User: What is the target, and where does the binder sit?

Reply: It is a bacterial protein annotated as a phosphoglycerate mutase. The site spans several arginine-rich helices and nearby loops. All structures and outcomes here are computed, with no experiment behind them.

User: Here is the target: MTLLLLVRHGHTPTAGKILTGWSRGVHLTERGREQARALAERLDGVPVQAIYSSPLERCRETAAPLARARGLEVRTRRDLLEVDYGEWTGRSIRQLARTKLWGSVQRSPSSVRFPGGETLRGVQARSVDAVRAIAEEHLDGTVVIVTHADVVRLLLADLAGMHLDLYQRLAVEPGSVSAVTLHDGHARILKVNDTGDLSSLAPAPPSGKRTPRRRPKVEG

And the starting 87-residue minibinder: GLRLYDIEIRDGSAILEAEDDDGRDITIIANVWIYDDDDDDDYYIQFNRVFVFNDDDDDLLYEGFNYDLERELSELITDELRRRRRR

Predicted structure:
């Protein structure tokens, strides 16, 4: 049995604005660096045998504090890269959301080919093959795998027996951990999108434009 | 609350242009699945991702789950779907 800890890299300046894909030179923000340090702290007491990462800077930077704390190398693998979005790479999400292909990515991802890039089926296949190979190399161990949002979503969908067309139902936040066990091809999902904090589920505070009544509503 | 200027319901998404409570003009992009109860003009809006942009500088104000925002968006989208259906 191998315990896999699937980590989405920490926050970057382009998060939610630009589809970065395979772009180099995208680094963690200060928030992203805090998430990387928190990852190392949250895993204190968890025996980590190996750390794998996508080769992109944002993933390696997310892995680095844990690697230093444990005296481990970060082992890079190209099959852990983000989706190659092809011609969409570097484009704004605001503009891409108005395209017909954006709708297909939401409704029928299994039929999507990014022009000049990958299919989502192809990314799922290479990602699943990578993590199964890693798990076979680390029997009875715990392995951390730092990768990208869509890769984690596609992995979780496959390992849960979820149809690829539904994969966007899975929320995967920057710096989150999703935990899976693999044993002879049998998968068990233990955690999805664990940030160590539930405050994001709380309602937003009221707007600053309201003039609240000054005195109390305590005596009902 | 949002003061809605425009709403476009697309296959797989909804795009809303509105004024927020701070007086900013914003664009909201919601990746959605819309489930329709044919008999009741009733809709369930499942939000997979929500992005909120400031129109003045294209900055991302927010991305992610926001319970109150999604409740308000669900009402605005449902109202628009009902208007289109009752012609």
């Amino acid at each position: 049995m191998t315990l896999l800890l699937l980590v989405r890299h920490g926050h970057t300046p382009t998060a939610g604005k630009i589809l970065t894909g395979w772009s180099r030179g995208v680094h963690l923000t200060e928030r992203g660096r805090e998430q990387a340090r928190a990852l190392a702290e949250r895993l204190d007491g968890v025996p980590v045998q190996a750390i794998y990462s996508s080769p992109l800077e944002r993933c390696r930077e997310t892995a680095a504090p844990l690697a230093r704390a444990r005296g481990l190398e970060v082992r890079t693998r190209r099959d852990l890269l983000e989706v190659d979005y092809g011609e969409w790479t570097g484009r704004s999400i605001r503009q891409l959301a108005r395209t017909k292909l954006w709708g297909s990515v939401q409704r029928s991802p299994s039929s999507v080919r990014f022009p000049g890039g990958e299919t989502l089926r192809g990314v799922q296949a290479r990602s699943v093959d990578a993590v199964r190979a890693i798990a076979e190399e680390h029997l009875d161990g715990t392995v951390v795998i730092v990768t990208h949002a869509d890769v984690v979503r596609l992995l979780l969908a496959d390992l849960a027996g979820m149809h690829l067309d539904l994969y966007q139902r899975l929320a995967v936040e920057p710096g989150s951990v999703s935990a899976v066990t693999l044993h002879d091809g049998h998968a068990r999902i233990l955690k999805v999108n664990d940030t160590g904090d539930l405050s994001s589920l709380a309602p937003a505070p009221p707007s600053g434009k309201r003039t609240p009544r000054r005195r109390p509503k305590v005596e009902g | 609350g949002l003061r809605l200027y425009d709403i476009e319901i697309r296959d797989g998404s909804a795009i809303l242009e509105a004024e927020d409570d701070d007086g900013r003009d914003i664009t909201i992009i919601a990746n959605v699945w819309i489930y329709d109860d044919d008999d009741d003009d009733d809709y369930y809006i499942q939000f997979n991702r929500v992005f909120v942009f400031n129109d003045d500088d294209d900055d991302l104000l927010y991305e992610g789950f926001n319970y109150d925002l999604e409740r308000e968006l669900s009402e605005l989208i449902t109202d628009e779907l009902r208007r289109r259906r009752r012609r």

In the model, does the binder variant W33R+F51Y tighten or loosen the complex?

Reply: Neither; the modelled complex is about as tight, so the start remains the incumbent, our best so far. R33 gives up tryptophan's contact with target L166 but hydrogen-bonds to the backbone of target Q106, R107 and D165. Y51 rests against target G16 and I93, as phenylalanine does.

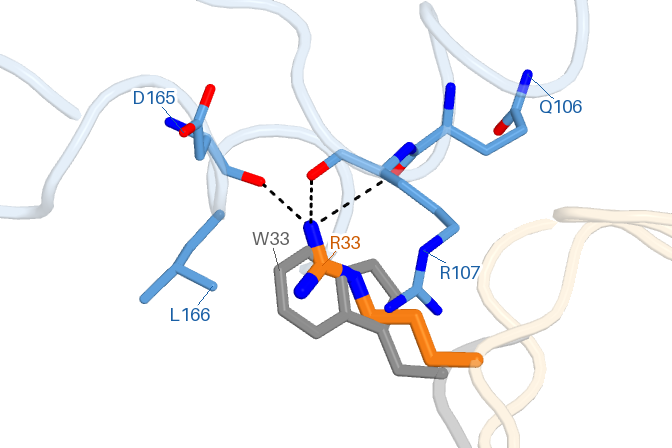
W33R beside target Q106, R107, D165 and L166, with the old side chain gray, the new orange and target residues blue. Only one of the repeated predictions is pictured each time, with dashes for its possible hydrogen bonds; some don't hold up in repeat predictions, and the text doesn't count them.

User: Would D22N+Y35Q+R49K+D59Y leave binding unaffected?

Reply: No, predicted binding drops. The binder shifts, losing Y35's hydrogen bond to target R169 and D59's salt bridge to target K17. K49 sits near target R8 and R153, both positive like itself.

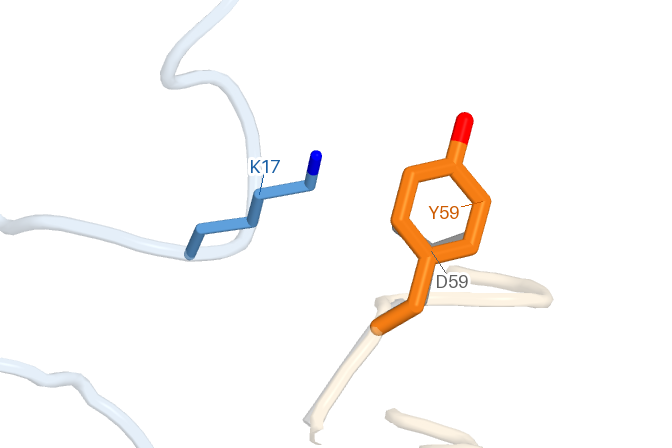
D59Y beside target K17.

User: Would you keep D55N+L60V or drop it?

Reply: Either way; predicted binding hardly moves, and the incumbent stays. N55 turns a salt bridge with target R94 into a hydrogen bond, while the smaller V60 still reaches target G16 and K17.

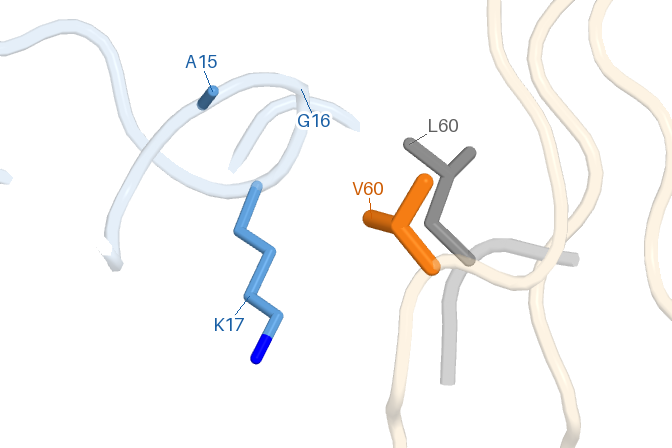
L60V beside target A15, G16 and K17.

User: Does N31G+W33R+F53Y+D55N cost us anything?

Reply: No, it gains predicted binding and becomes the incumbent. G31 surrenders asparagine's hydrogen bonds to target W102 and Q106, but the binder resettles, its G12 bonding to W102 and its S13 to the backbone of target A97. Y53 bonds to target G16's backbone, R33 to D165's, and N55 to R94. Less bulk at 31 may permit the new fit, though no replacement is isolated.

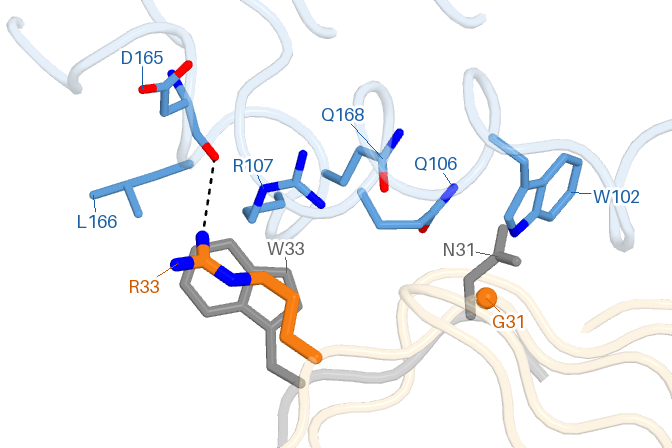
W33R+N31G beside target W102, Q106, R107 and D165.

User: Does N48S+N66D tighten or loosen the complex?

Reply: It loosens the modelled complex. The shorter S48 keeps contact with target Q168 but loses the hydrogen bond to target Q106, and D66 only grazes target A204. The binder's new G12 and S13 bonds vanish too.

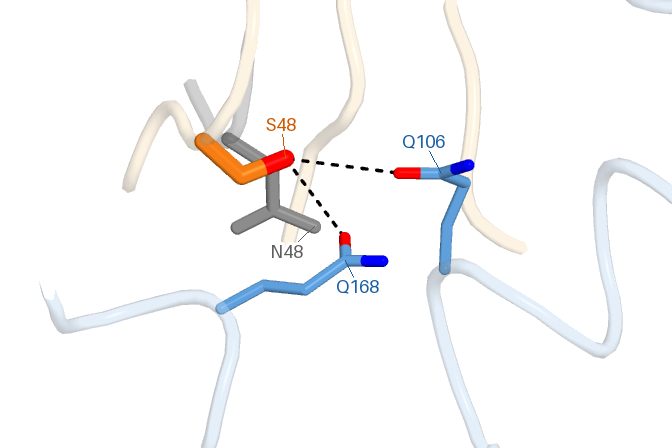
N48S beside target Q106 and Q168.

User: Is it true that D58I+N66W leaves binding unaffected?

Reply: No, predicted binding falls sharply. W66 gains contact with target P203, A204 and P205, but I58 cannot form aspartate's salt bridge to target R94. The binder moves, and its L60 leaves target G16.

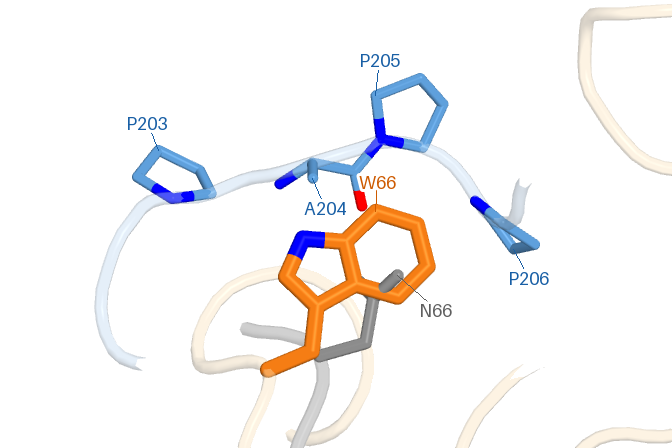
N66W beside target P203, A204, P205 and P206.

User: Keep or drop N48K+F51L+E63R+E75A?

Reply: Drop it; predicted binding suffers badly. The model finds no reliable placement, so new contacts are unknown. Losing N48's bond to target Q106, shrinking F51 and adding positive charge near a basic site are all possible causes.

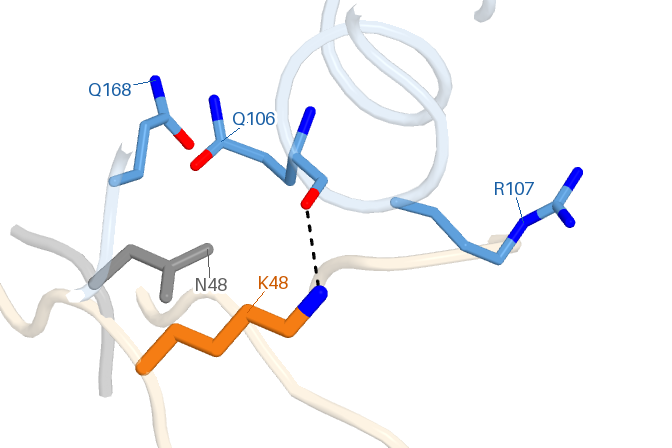
N48K beside target Q106, R107 and Q168.

User: Does R10Y+D21S+D59K+N66T cost anything?

Reply: Yes, predicted binding is weaker. Y10 still lies against target R98 but loses arginine's bond to its backbone. Salt bridges from binder D21 to target R213 and binder D59 to target K17 also go, though S21 gains a backbone bond to target R210.

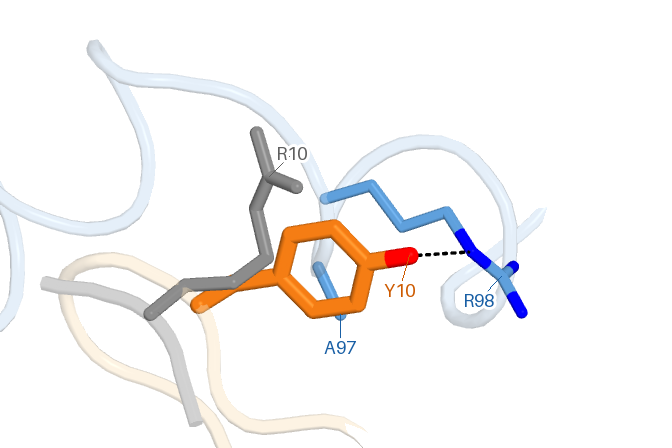
R10Y beside target A97 and R98.

User: Does G1N+E63H tighten or loosen things?

Reply: It loosens the modelled complex, and the contacts don't explain why. Binder position 1 stays off the target, and either residue at 63 only brushes target G16.

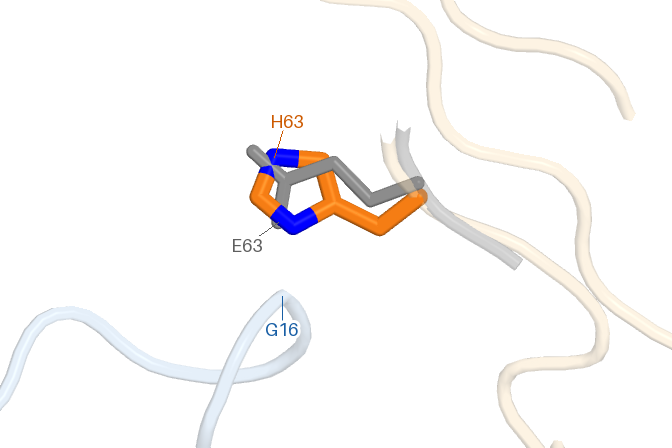
E63H beside target G16.

User: Would R24D+R33K leave binding unaffected?

Reply: Yes, predicted binding essentially holds, so the incumbent stands. K33 loses arginine's bond to target D165's backbone, while D24 gains a salt bridge to target R215. The two may offset each other.

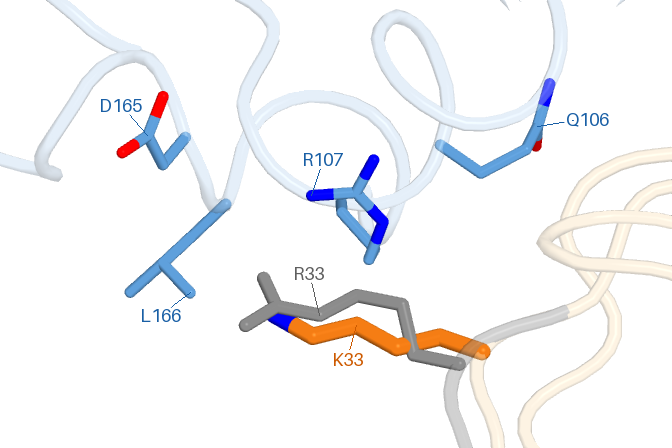
R33K beside target Q106, R107, D165 and L166.

User: Would you keep G12K+R24K+E63M+E75G?

Reply: Drop it; predicted binding is far poorer, with no dependable docking. Binder G12 bonds to target W102 through its backbone, and lysine may not suit that loop. Glycine at 75 could also weaken the binder's helix.

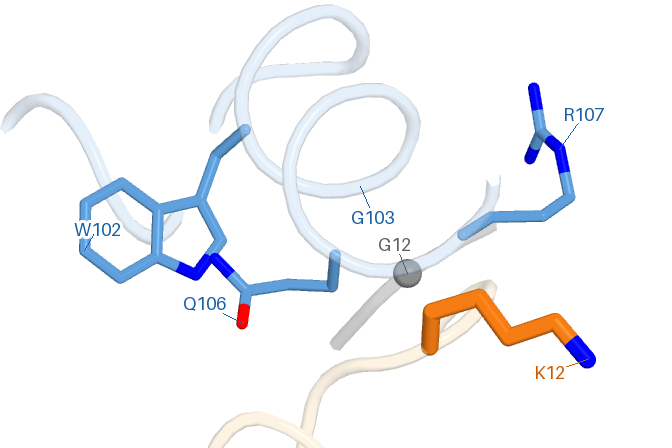
G12K beside target W102, G103, Q106 and R107.

User: Does D21S+F51M+D58N+Y62K cost us binding?

Reply: Yes, a great deal in the prediction. M51 leaves target G16 for W102 while keeping I93, N58 holds target R94 by only a hydrogen bond, and S21 loses the bridge to target R213. The displaced binder also loses its G12 and S13 bonds.

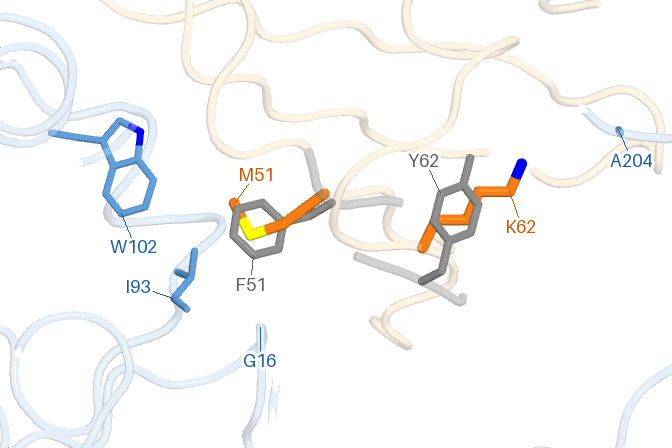
F51M+Y62K with target G16, I93, W102 and A204.

User: Does I29Y+V32N+L61H+E72Y tighten or loosen the complex?

Reply: It greatly loosens the modelled complex. Y29 adds hydrogen bonds to target R94 and R98, yet the binder moves and its G12 and S13 bonds break. The ring may be too bulky, or the other replacements, which scarcely meet the target, may disturb the fold.

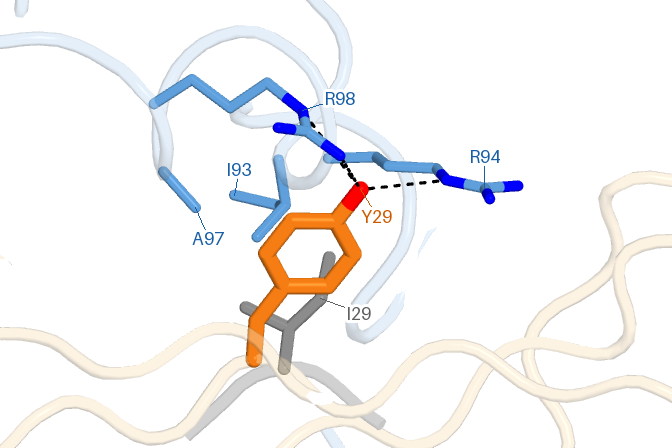
I29Y beside target I93, R94, A97 and R98.

User: Is binding unaffected by D21E+Y35W+N48G+R71N?

Reply: No, predicted binding drops. G48 has no side chain for target Q106 and Q168, and E21 doesn't keep the bridge to target R213. Again the binder slips from its G12 and S13 bonds.

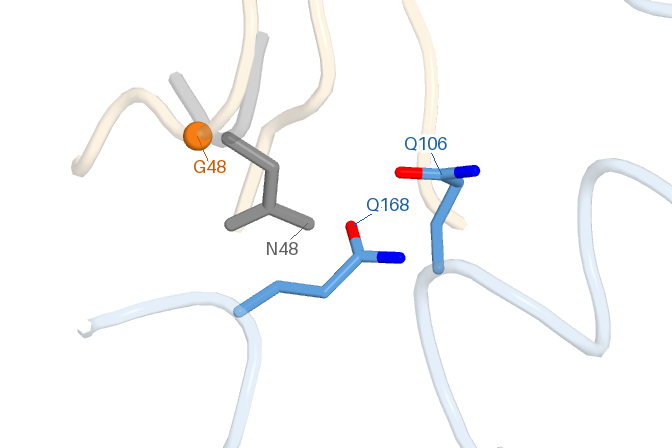
N48G beside target Q106 and Q168.

User: Keep or drop G31A+F51Y?

Reply: Keep it; predicted binding improves, making this the incumbent. Alanine's methyl settles against target W102, which glycine only skims, and Y51 retains target G16 and I93. Binder R49 gains a salt bridge to target E173, and R33 bonds to target R107's backbone. F51Y appeared earlier in a neutral variant, which hints at A31 without proving it.

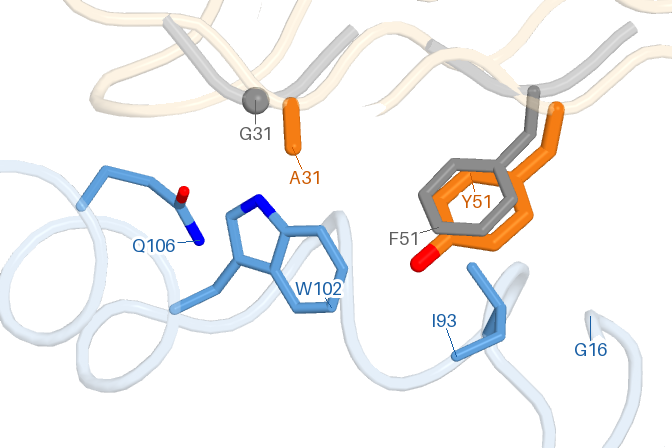
F51Y+G31A beside target G16, I93, W102 and Q106.

User: Does D21F+I29V cost anything?

Reply: No; predicted binding holds, and the incumbent stays. V29 keeps target R94 but no longer reaches A97, while F21 finds target R210 and binder T27 gains a bond to R94.

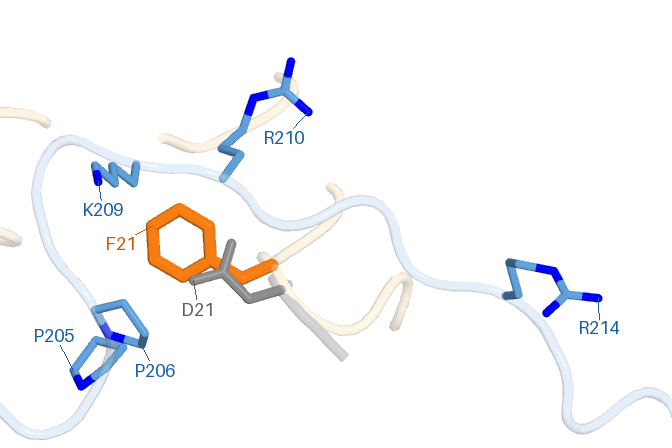
D21F beside target P205, P206, K209, R210 and R214.

User: Does R10V+I29V+V32Y+F65V tighten or loosen the complex?

Reply: It loosens the modelled complex. V10 loses the bond to target R98's backbone, V65 leaves target L201, and binder Y67 and D68 let go of target P203 and A204. Since I29V was just tolerated, the other replacements look likelier causes.

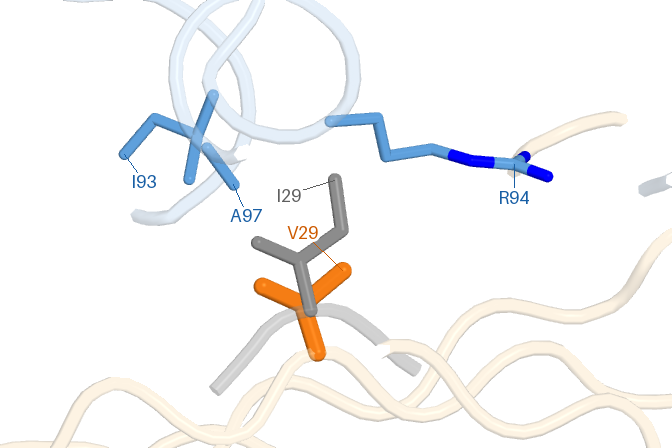
I29V beside target I93, R94 and A97.

User: Would Y35H+N48D+D58F+Y67M leave binding unaffected?

Reply: No, predicted binding drops steeply. D48 loses target Q106 and Q168, F58 touches target R94 without pairing with its charge, and M67 leaves target P203. Binder R33 also comes away from target R107.

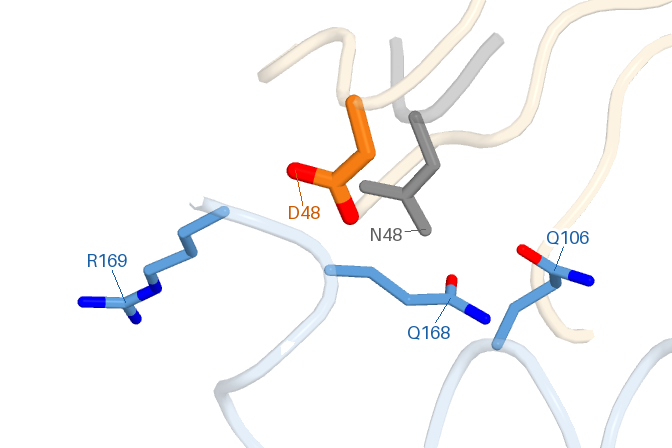
N48D beside target Q106, Q168 and R169.

User: Which design is best overall?

Reply: The incumbent carrying N31A+W33R+F51Y+F53Y+D55N, with a confidently modelled interface and far better predicted binding than the start: GLRLYDIEIRDGSAILEAEDDDGRDITIIAAVRIYDDDDDDDYYIQFNRVYVYNNDDDDLLYEGFNYDLERELSELITDELRRRRRR

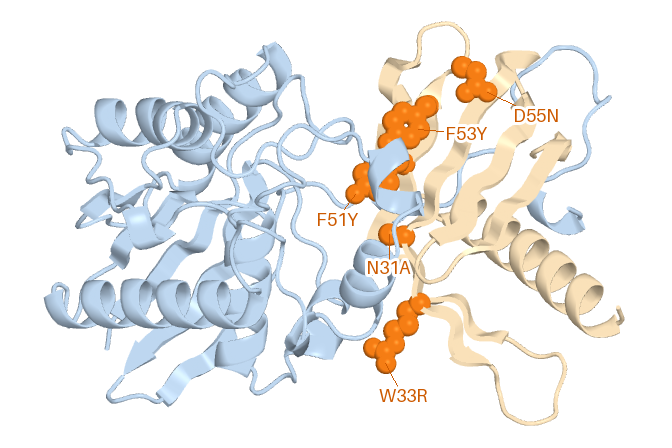
The final complex, target pale blue and binder pale orange, with side chains that differ from the start as orange spheres.

User: So what does this target want from a binder?

Reply: The predictions favor a close fit around target A97 and W102: a small residue at binder position 31, glycine at 12, serine at 13, and isoleucine or valine at 29. They favor an aromatic ring at 51 against target G16 and I93, tyrosine at 53 for G16's backbone, and rings at 65 and 67 against target L201 and P203.

For polar contacts, they favor binder N48 for target Q106, R10 and R33 for the target's backbone, and acids at 8, 11, 58 and 59 for target R98, R107, R94 and K17. Positions 33, 55 and 60 accept some change.

They disfavor replacing N48, D58, D59 or R10, putting leucine or methionine at 51, and adding bulk at 12 or 29. Those changes always come with others, so each warning is an inference.